Q: What are the target and the starting binder?

A: The target is 6-pyruvoyl tetrahydrobiopterin synthase from Acari: MGTSTSSPLVYLTRIESFSACHRLHSIRLSEEENRELFGKCNNLNGHGHNYKVEVTVKGVVDRLTGMVMNLTDLKFIINDVLKQLDHKNIDKDVPYFAEKQLVSSAENIAVFIFEKMSEKLSHCVSLHSIKLYETDKNVVEYRGKFQ

The binder is a nanobody, starting as: QVQLVESGGGLVQAGGSLRLSCAVSGRTSDIFRTGWFRQAPGKEREFVATITRAFGDTLYADSVKGRFTISRDTAKNMVFLQMNSLKIEDTALYYCAVAEPTGGRPRSSPDQYAYWGQGTQVTVSS

The two are predicted to dock like this:
Amino acid sequence: MGTSTSSPLVYLTRIESFSACHRLHSIRLSEEENRELFGKCNNLNGHGHNYKVEVTVKGVVDRLTGMVMNLTDLKFIINDVLKQLDHKNIDKDVPYFAEKQLVSSAENIAVFIFEKMSEKLSHCVSLHSIKLYETDKNVVEYRGKFQ
Amino acid sequence: QVQLVESGGGLVQAGGSLRLSCAVSGRTSDIFRTGWFRQAPGKEREFVATITRAFGDTLYADSVKGRFTISRDTAKNMVFLQMNSLKIEDTALYYCAVAEPTGGRPRSSPDQYAYWGQGTQVTVSS
């Protein structure tokens, strides 16, 4: 028996949720431009969402366990990342956004989650994608790529 | 596949400044983070600074905080290290390196970084 045996490469998705509030506002735009661009989402007092996050990892199925990774471990890691956002005002309470003055769009939140997940996942799996549902109809997917 | 070219090294008196550049080319779609490391003769490679590509999140070694600044030009795939108030202890071969999104490794760990340049020499004299 050599080392040339192959194992299936499998994509594993875990879904978790969090709630947060935010305001869509860019310091790089005038007050008028912000109101025109973001509309009601620019309200000074902010608004909230019940977000859903699909985290997809990929890895080789372990021949002894039959798993890519333990789902309980994946759950724990995801929730450790999401606690940074959960029950928070993203613009004011999350240093990553506040200090960089980043617009807290679904796109930028998805990139944030991807970055933090990549720091915490086991080296035995790769982070494939973050799919973030702001509502049932507003979905953003980030796969860790740049153009 | 990915090529990194450092430049800007040289000889400088203590207290002086240098600006290092790292040009990154090739298949860069997966490059997520760029870092600077250094290696003095007879010593292990040491973390200096890192910056994420998307939003410029930075981390510095304690030994360089307040003196060195990492920055980027995302349009040109370039990363810079501004080194001020240089000390004799900063003398080293400086490497840039780039990382792909992989799990479970600190940003300061050389193991995080998949591709490395050949280095540029910085020599600080009294």
């Amino acid at each position: 028996m050599g080392t040339s045996t192959s194992s299936p490469l499998v994509y594993l998705t875990r879904i978790e949720s969090f709630s947060a509030c935010h305001r869509l506002h860019s310091i790089r735009l005038s007050e008028e431009e912000n109101r025109e661009l973001f509309g009601k989402c620019n309200n000074l007092n902010g608004h909230g969402h019940n977000y859903k996050v699909e985290v997809t990892v990929k890895g080789v199925v372990d021949r002894l366990t039959g798993m890519v990774m333990n789902l309980t471990d994946l759950k724990f890691i995801i929730n450790d990342v999401l606690k940074q956002l959960d029950h928070k005002n993203i613009d004011k309470d999350v240093p990553y956004f506040a200090e960089k003055q980043l617009v807290s769009s679904a796109e930028n939140i998805a990139v944030f989650i991807f970055e933090k997940m990549s720091e915490k996942l086991s080296h035995c799996v790769s982070l494939h994608s973050i799919k973030l549902y702001e509502t049932d109809k507003n979905v953003v997917e980030y796969r860790g790529k740049f153009q | 596949q990915v090529q990194l070219v450092e430049s800007g090294g040289g000889l400088v008196q203590a207290g002086g400044s240098l600006r290092l550049s790292c040009a990154v080319s090739g298949r860069t779609s997966d490059i997520f983070r760029t870092g600077w490391f250094r290696q003095a003769p007879g010593k292990e490679r040491e973390f200096v600074a890192t910056i994420t590509r998307a939003f410029g999140d930075t981390l510095y070694a304690d030994s360089v905080k307040g003196r060195f600044t990492i920055s980027r030009d995302t349009a040109k795939n370039m990363v810079f290290l501004q080194m001020n108030s240089l000390k004799i202890e900063d003398t080293a071969l400086y490497y840039c390196a780039v990382a792909e999104p992989t799990g479970g490794r600190p940003r300061s760990s050389p193991d995080q970084y998949a591709y490395w340049g050949q280095g540029t020499q910085v020599t600080v004299s009294s």

Q: Where is the site?

A: It spans the target's helical residues from Y96 to E119, the loop and strand from L121 to L127, and the tail from Y142 to Q147. Numbering runs sequentially along each chain, with no antibody scheme. All structures and binding changes here are computed, not measured. Each trial swaps nanobody residues in the reference, the best design so far.

Q: Does F32V, in CDR1, bring about stronger predicted binding than the starting design has?

A: No, it matches the reference and is not kept. Valine rests against the target's F146 as phenylalanine does, so that contact seems not to need a ring. The salt bridge from the binder's R33 to the target's E119 disappears at no evident net cost.

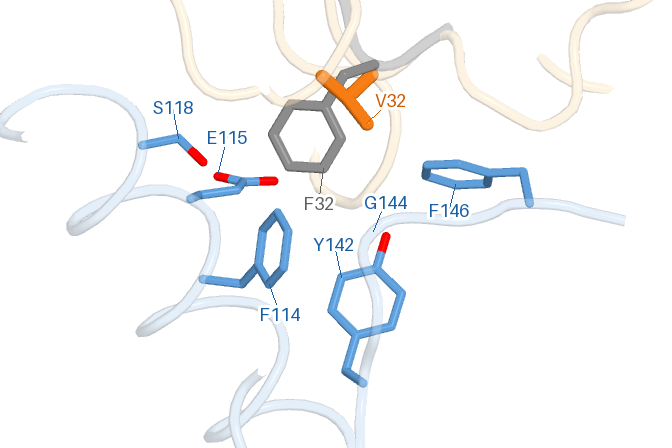
F32V near the target's F114 and F146, with the old side chain gray, the new one orange and target residues blue. These views use one predicted model apiece and draw its polar contacts as dashes; only those that persist from model to model count as bonds in the text.

Q: Is the D30S variant, also in CDR1, predicted to be a stronger binder?

A: No, it binds about as well in the model, and D30 stays. Aspartate lies against the target's K145 and forms a salt bridge, while serine offers a hydrogen bond instead. A neutral polar partner apparently serves this lysine adequately.

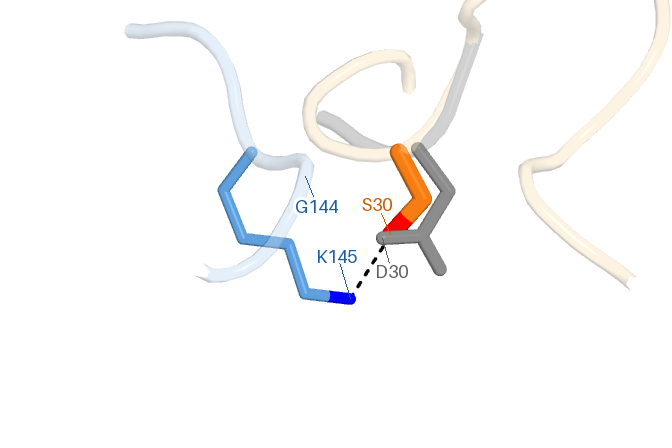
D30S beside the target's G144 and K145.

Q: Will the target be bound less tightly after G104I, in CDR3?

A: Yes, far less tightly by prediction. The glycine's backbone hydrogen-bonds to that of the target's L121, whereas the variant has no reliable placement. A branched side chain may crowd this close approach or restrict the loop's bend.

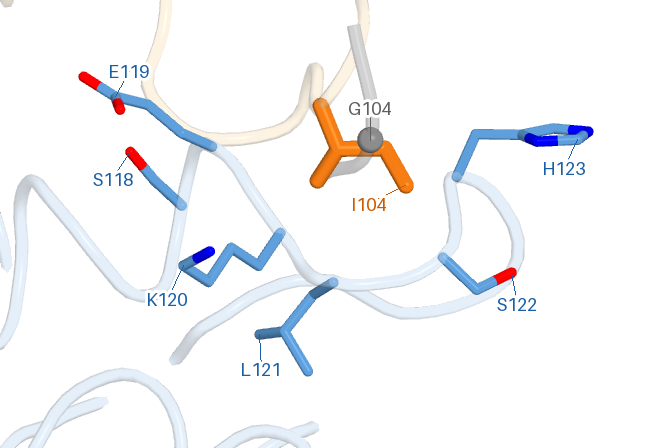
G104I overlaid on the earlier design's pose, near the target's L121, S122 and H123.

Q: Is predicted binding better after R107Y, further along CDR3, or not?

A: Not better, but much worse. Arginine only grazes the target's E119, yet with tyrosine the model cannot settle on a binding mode. Losing a positive charge near that glutamate may matter, though so faint a contact hardly explains the size of the drop.

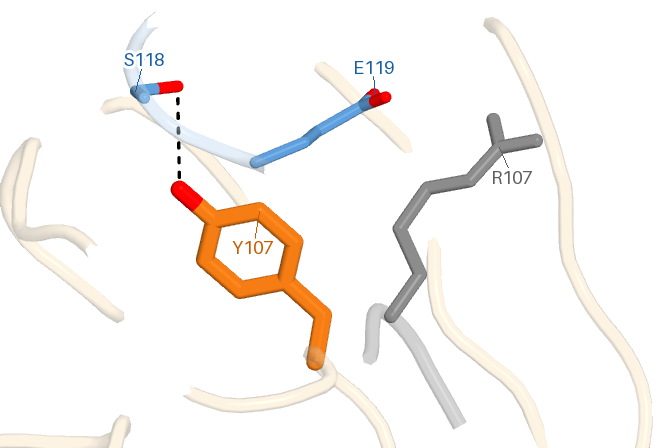
R107Y near the target's S118 and E119.

Q: Do F32E and R33Q together, in CDR1, compromise predicted binding?

A: Yes, severely. In the reference, F32 sits against the target's F146 and R33 pairs with its E119; the variant finds no convincing pose. An acid probably suits these aromatic surroundings poorly, but the two swaps cannot be judged separately.

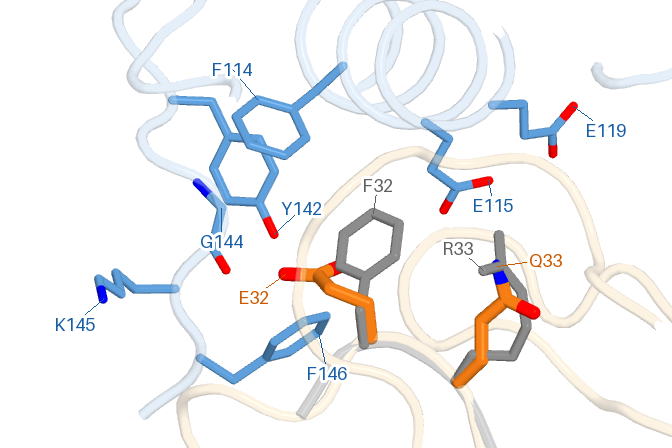
F32E and R33Q overlaid on the earlier design's pose, near the target's E115, E119 and F146.

Q: Is R105G, in CDR3, neutral as far as predicted binding goes?

A: No, it is highly beneficial and becomes the reference. Arginine merely brushes the target's E119 and H123, while glycine makes backbone hydrogen bonds with the target's S118 and L121. The binder's G104 gives up its bond to L121, and R33 its salt bridge. Removing the side chain probably lets the loop settle against the end of the helix.

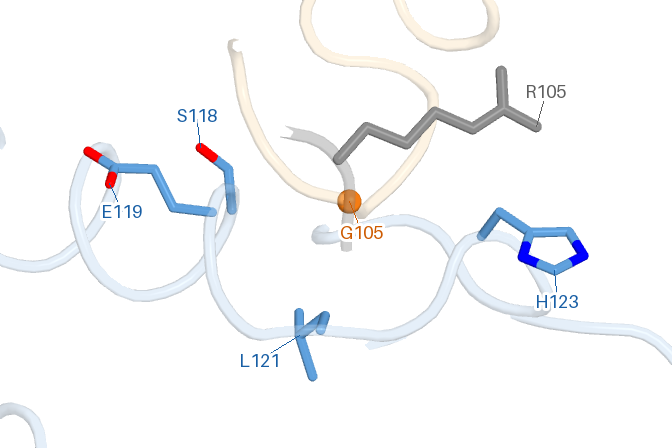
R105G among the target's S118, E119, L121 and H123.

Q: Does pairing G105R with P106G bring about stronger predicted binding?

A: No, it weakens greatly. The restored arginine loses glycine's bonds to the target's S118 and L121, and position 106 only skims the target's E119 with either residue. The binder's G103 and G104 gain backbone bonds to the target's V125 and L121, apparently too little compensation. The loss fits the previous trial, though P106G may contribute.

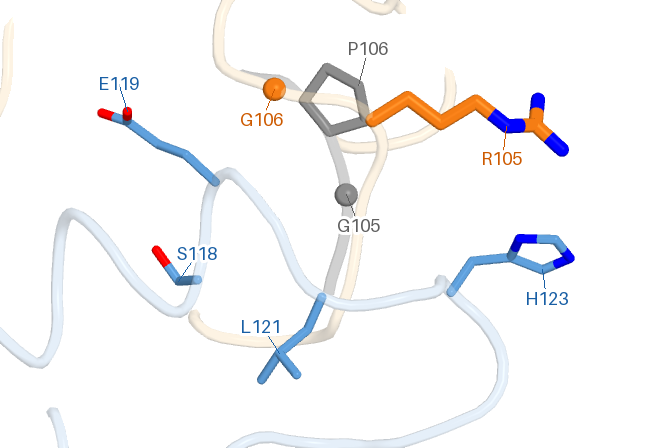
G105R and P106G near the target's S118, E119 and L121.

Q: Is the variant with T102Y and G105W, both in CDR3, predicted to be a stronger binder?

A: No, a much weaker one. Tyrosine leans on the target's S126, which threonine hardly reaches, tryptophan meets its H123, and the binder's R33 regains its salt bridge. But the backbone bonds at 105 vanish, as does the contact of the binder's P101 with the target's G144. Added bulk seems a poor trade for those bonds, although neither swap is isolated.

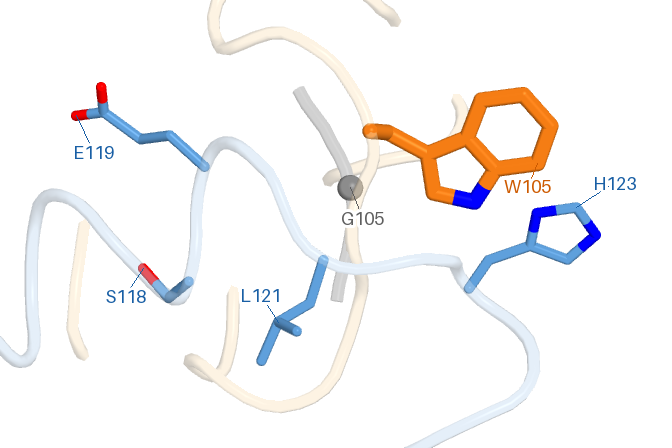
G105W near the target's S118, L121 and H123.

Q: Will the target be bound less tightly after F32R in CDR1 with T102I in CDR3?

A: Yes, much less tightly in the prediction. In this reference F32 lies against the target's F114 and E115. Arginine contacts F114 and G144, forms a salt bridge with E115 and hydrogen-bonds to S118, while position 102 stays marginal. The binder's T52 and P101 lose contact with E115 and G144 respectively. The new polar bonds may not repay burying a charge, but either swap could be responsible.

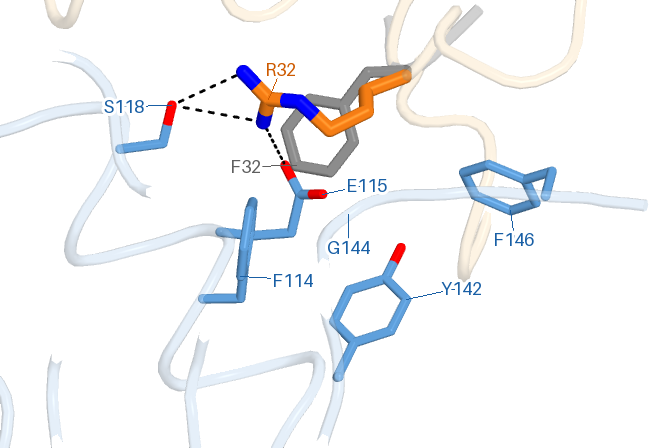
F32R among the target's F114, E115, S118 and G144.

Q: Is predicted binding better after F32L, or not?

A: Better, yes, and this is the new reference. Leucine keeps the contact with the target's F114 and trades E115 for G144, which the binder's P101 releases. It may fit here better than a rigid ring while reaching further than valine, which was neutral in the starting design.

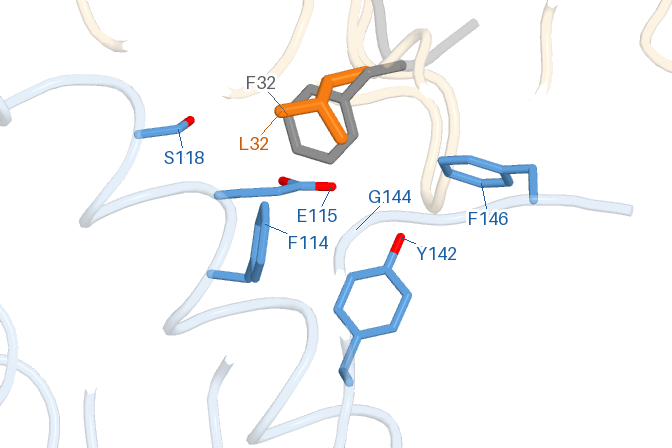
F32L among the target's F114, E115 and G144.

Q: Does G103R, in CDR3, compromise predicted binding?

A: No, it matches the reference and is left behind. Glycine lightly touches the target's S118, S122, H123 and V125, and arginine holds no lasting contact. Its side chain presumably points into solvent.

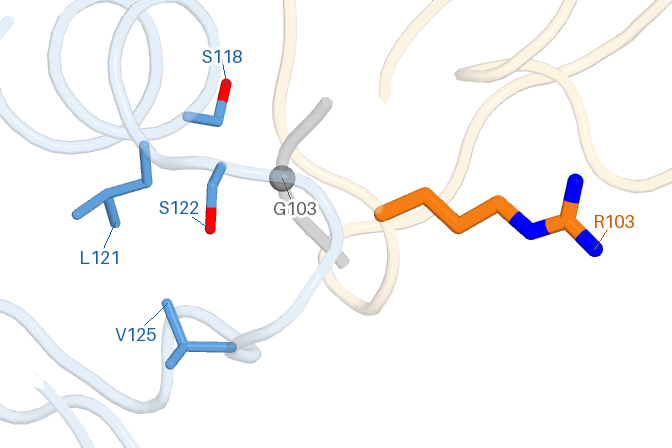
G103R near the target's S118, S122 and V125.

Q: Is the CDR3 pair P101Y and G103Y neutral for predicted binding?

A: Yes, neutral, so neither is kept. Y101 retains proline's contact with the target's F114 and adds S118, but loses a backbone bond to L127. Y103 settles against the target's H123. In CDR1, L32 gains the target's F146 while D30 stops resting on its K145. Gains and losses may simply cancel.

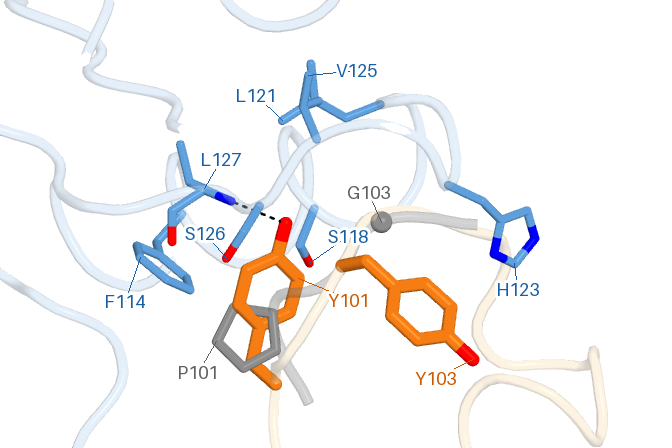
P101Y and G103Y near the target's F114, S118, H123 and L127.

Q: Does F55R, in CDR2, bring about stronger predicted binding?

A: No, it weakens sharply, and the variant cannot be placed with confidence. Phenylalanine nestles among the target's Y96, K100, L102, N108 and V111. This largely hydrophobic pocket probably favors a ring over a positive charge, especially beside a lysine.

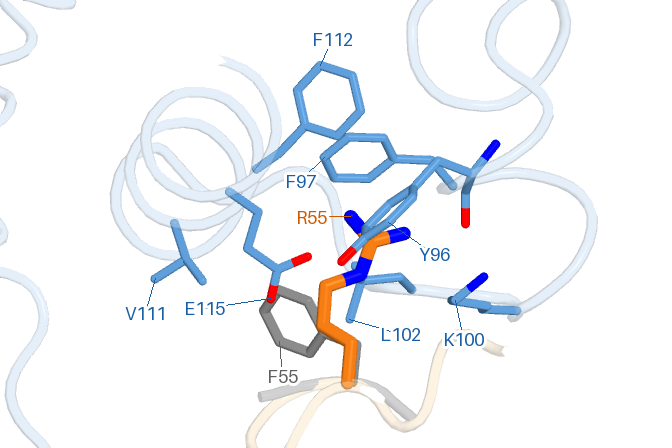
F55R overlaid on the earlier design's pose, among the target's Y96, K100, L102 and V111.

Q: Is the variant with R33Y in CDR1 and T102E in CDR3 predicted to be a stronger binder?

A: Yes, stronger, and both swaps enter the reference. R33's hydrogen bond to the target's S118 goes, and tyrosine finds no steady partner. Glutamate, like threonine, only just reaches the target's S126, but the binder's G103 gains a backbone hydrogen bond to that serine. The loop may sit better, though the contacts neither fully explain the gain nor assign it to one swap.

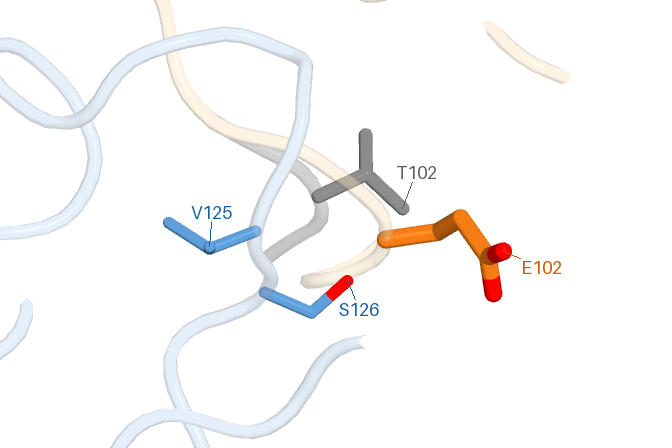
T102E near the target's V125 and S126.

Q: Will the target be bound less tightly after R53M, in CDR2?

A: Yes, less tightly by prediction. Both side chains lie against the target's F146, but the binder's A54 loses F146 and L32 loses the target's G144. New contacts, from the binder's T74 to F146 and from D57 to the target's K116, do not make up for it. Arginine may hold the target's tail in a better position.

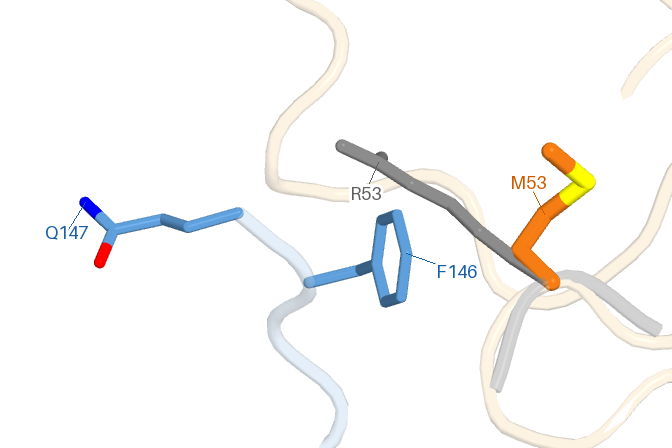
R53M beside the target's F146 and Q147.

Q: Is predicted binding better after G105M, in CDR3, or not?

A: Not better. It is far worse. Methionine only grazes the target's S118 and L121, where glycine forms backbone bonds, and the binder's G104 loses its own bonds to the target's H123 and V125. A new salt bridge from the binder's D57 to the target's K116 is no rescue. As with arginine and tryptophan, a large side chain seems to hold the loop away.

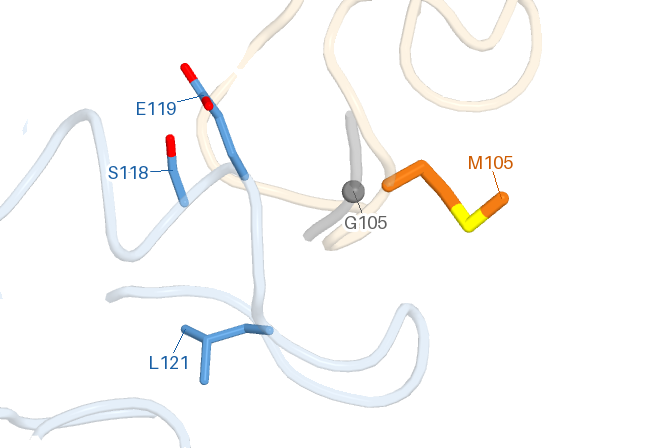
G105M near the target's S118, E119 and L121.

Q: Does S29G, in CDR1, compromise predicted binding?

A: No, it matches the reference, and serine stays. Both residues bond backbone to backbone with the target's F146, which probably explains why the side chain is dispensable.

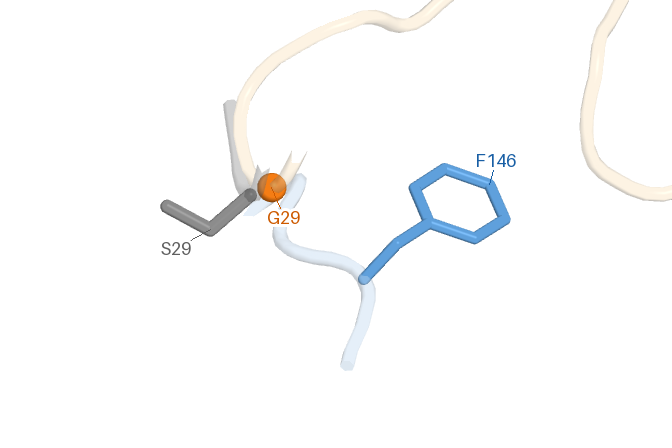
S29G beside the target's F146.

Q: Is D57F, in CDR2, a neutral change for predicted binding?

A: No, it is very detrimental. Aspartate rests on the target's Y96 and K100 and forms a salt bridge with the lysine. Phenylalanine keeps Y96 but turns toward the target's F112, E115 and K116. Neighboring CDR2 residues gain hydrogen bonds, yet the binder's F55, L32 and G105 lose their links to the target's K100, G144 and S118 respectively. The charge pair may keep the whole interface aligned.

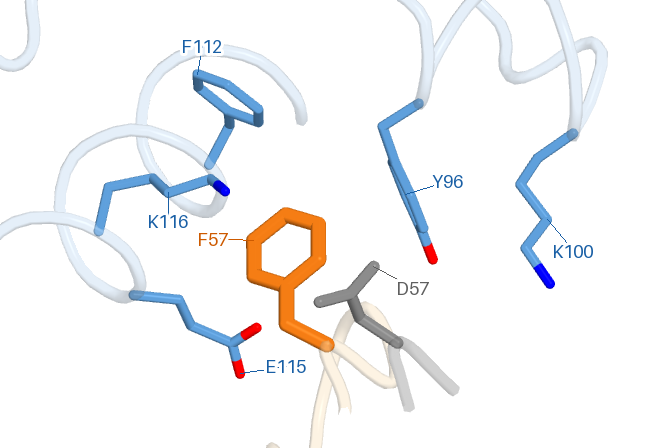
D57F among the target's Y96, K100, F112, E115 and K116.

Q: Which design is best overall?

A: The one carrying F32L, R33Y, T102E and R105G, predicted to bind far better than the start, with a confidently modelled interface: QVQLVESGGGLVQAGGSLRLSCAVSGRTSDILYTGWFRQAPGKEREFVATITRAFGDTLYADSVKGRFTISRDTAKNMVFLQMNSLKIEDTALYYCAVAEPEGGGPRSSPDQYAYWGQGTQVTVSS

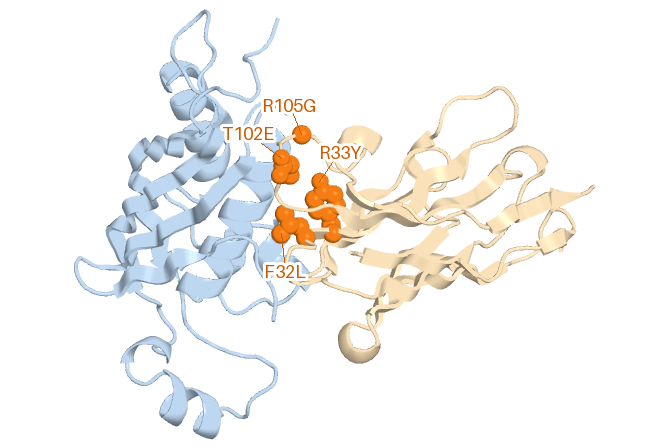
The final complex, with the target pale blue, the binder pale orange and side chains that differ from the start as orange spheres.

Q: What does this target want from a binder?

A: In CDR2, the predictions favor aromatic F55 in the pocket around the target's Y96, L102 and V111, acidic D57 facing its K100, and R53 against its F146. In CDR1, they favor a medium hydrophobic residue, L32, on the target's F114 and G144. In CDR3, they favor glycines at 104 and 105, whose backbones bond along the target from S118 to V125, and R107, which ends up in a salt bridge with the target's E119 despite lying near its K116.

Binder positions 29, 30 and 103 tolerate the swaps tried, and Y33 and E102 are supported only as a pair. The predictions argue against bulk at 104 or 105, a positive charge at 55, an aromatic at 57 or 107 and, less certainly, a charge at 32. Extra side-chain contacts seem to be worth little here if they displace the CDR3 backbone.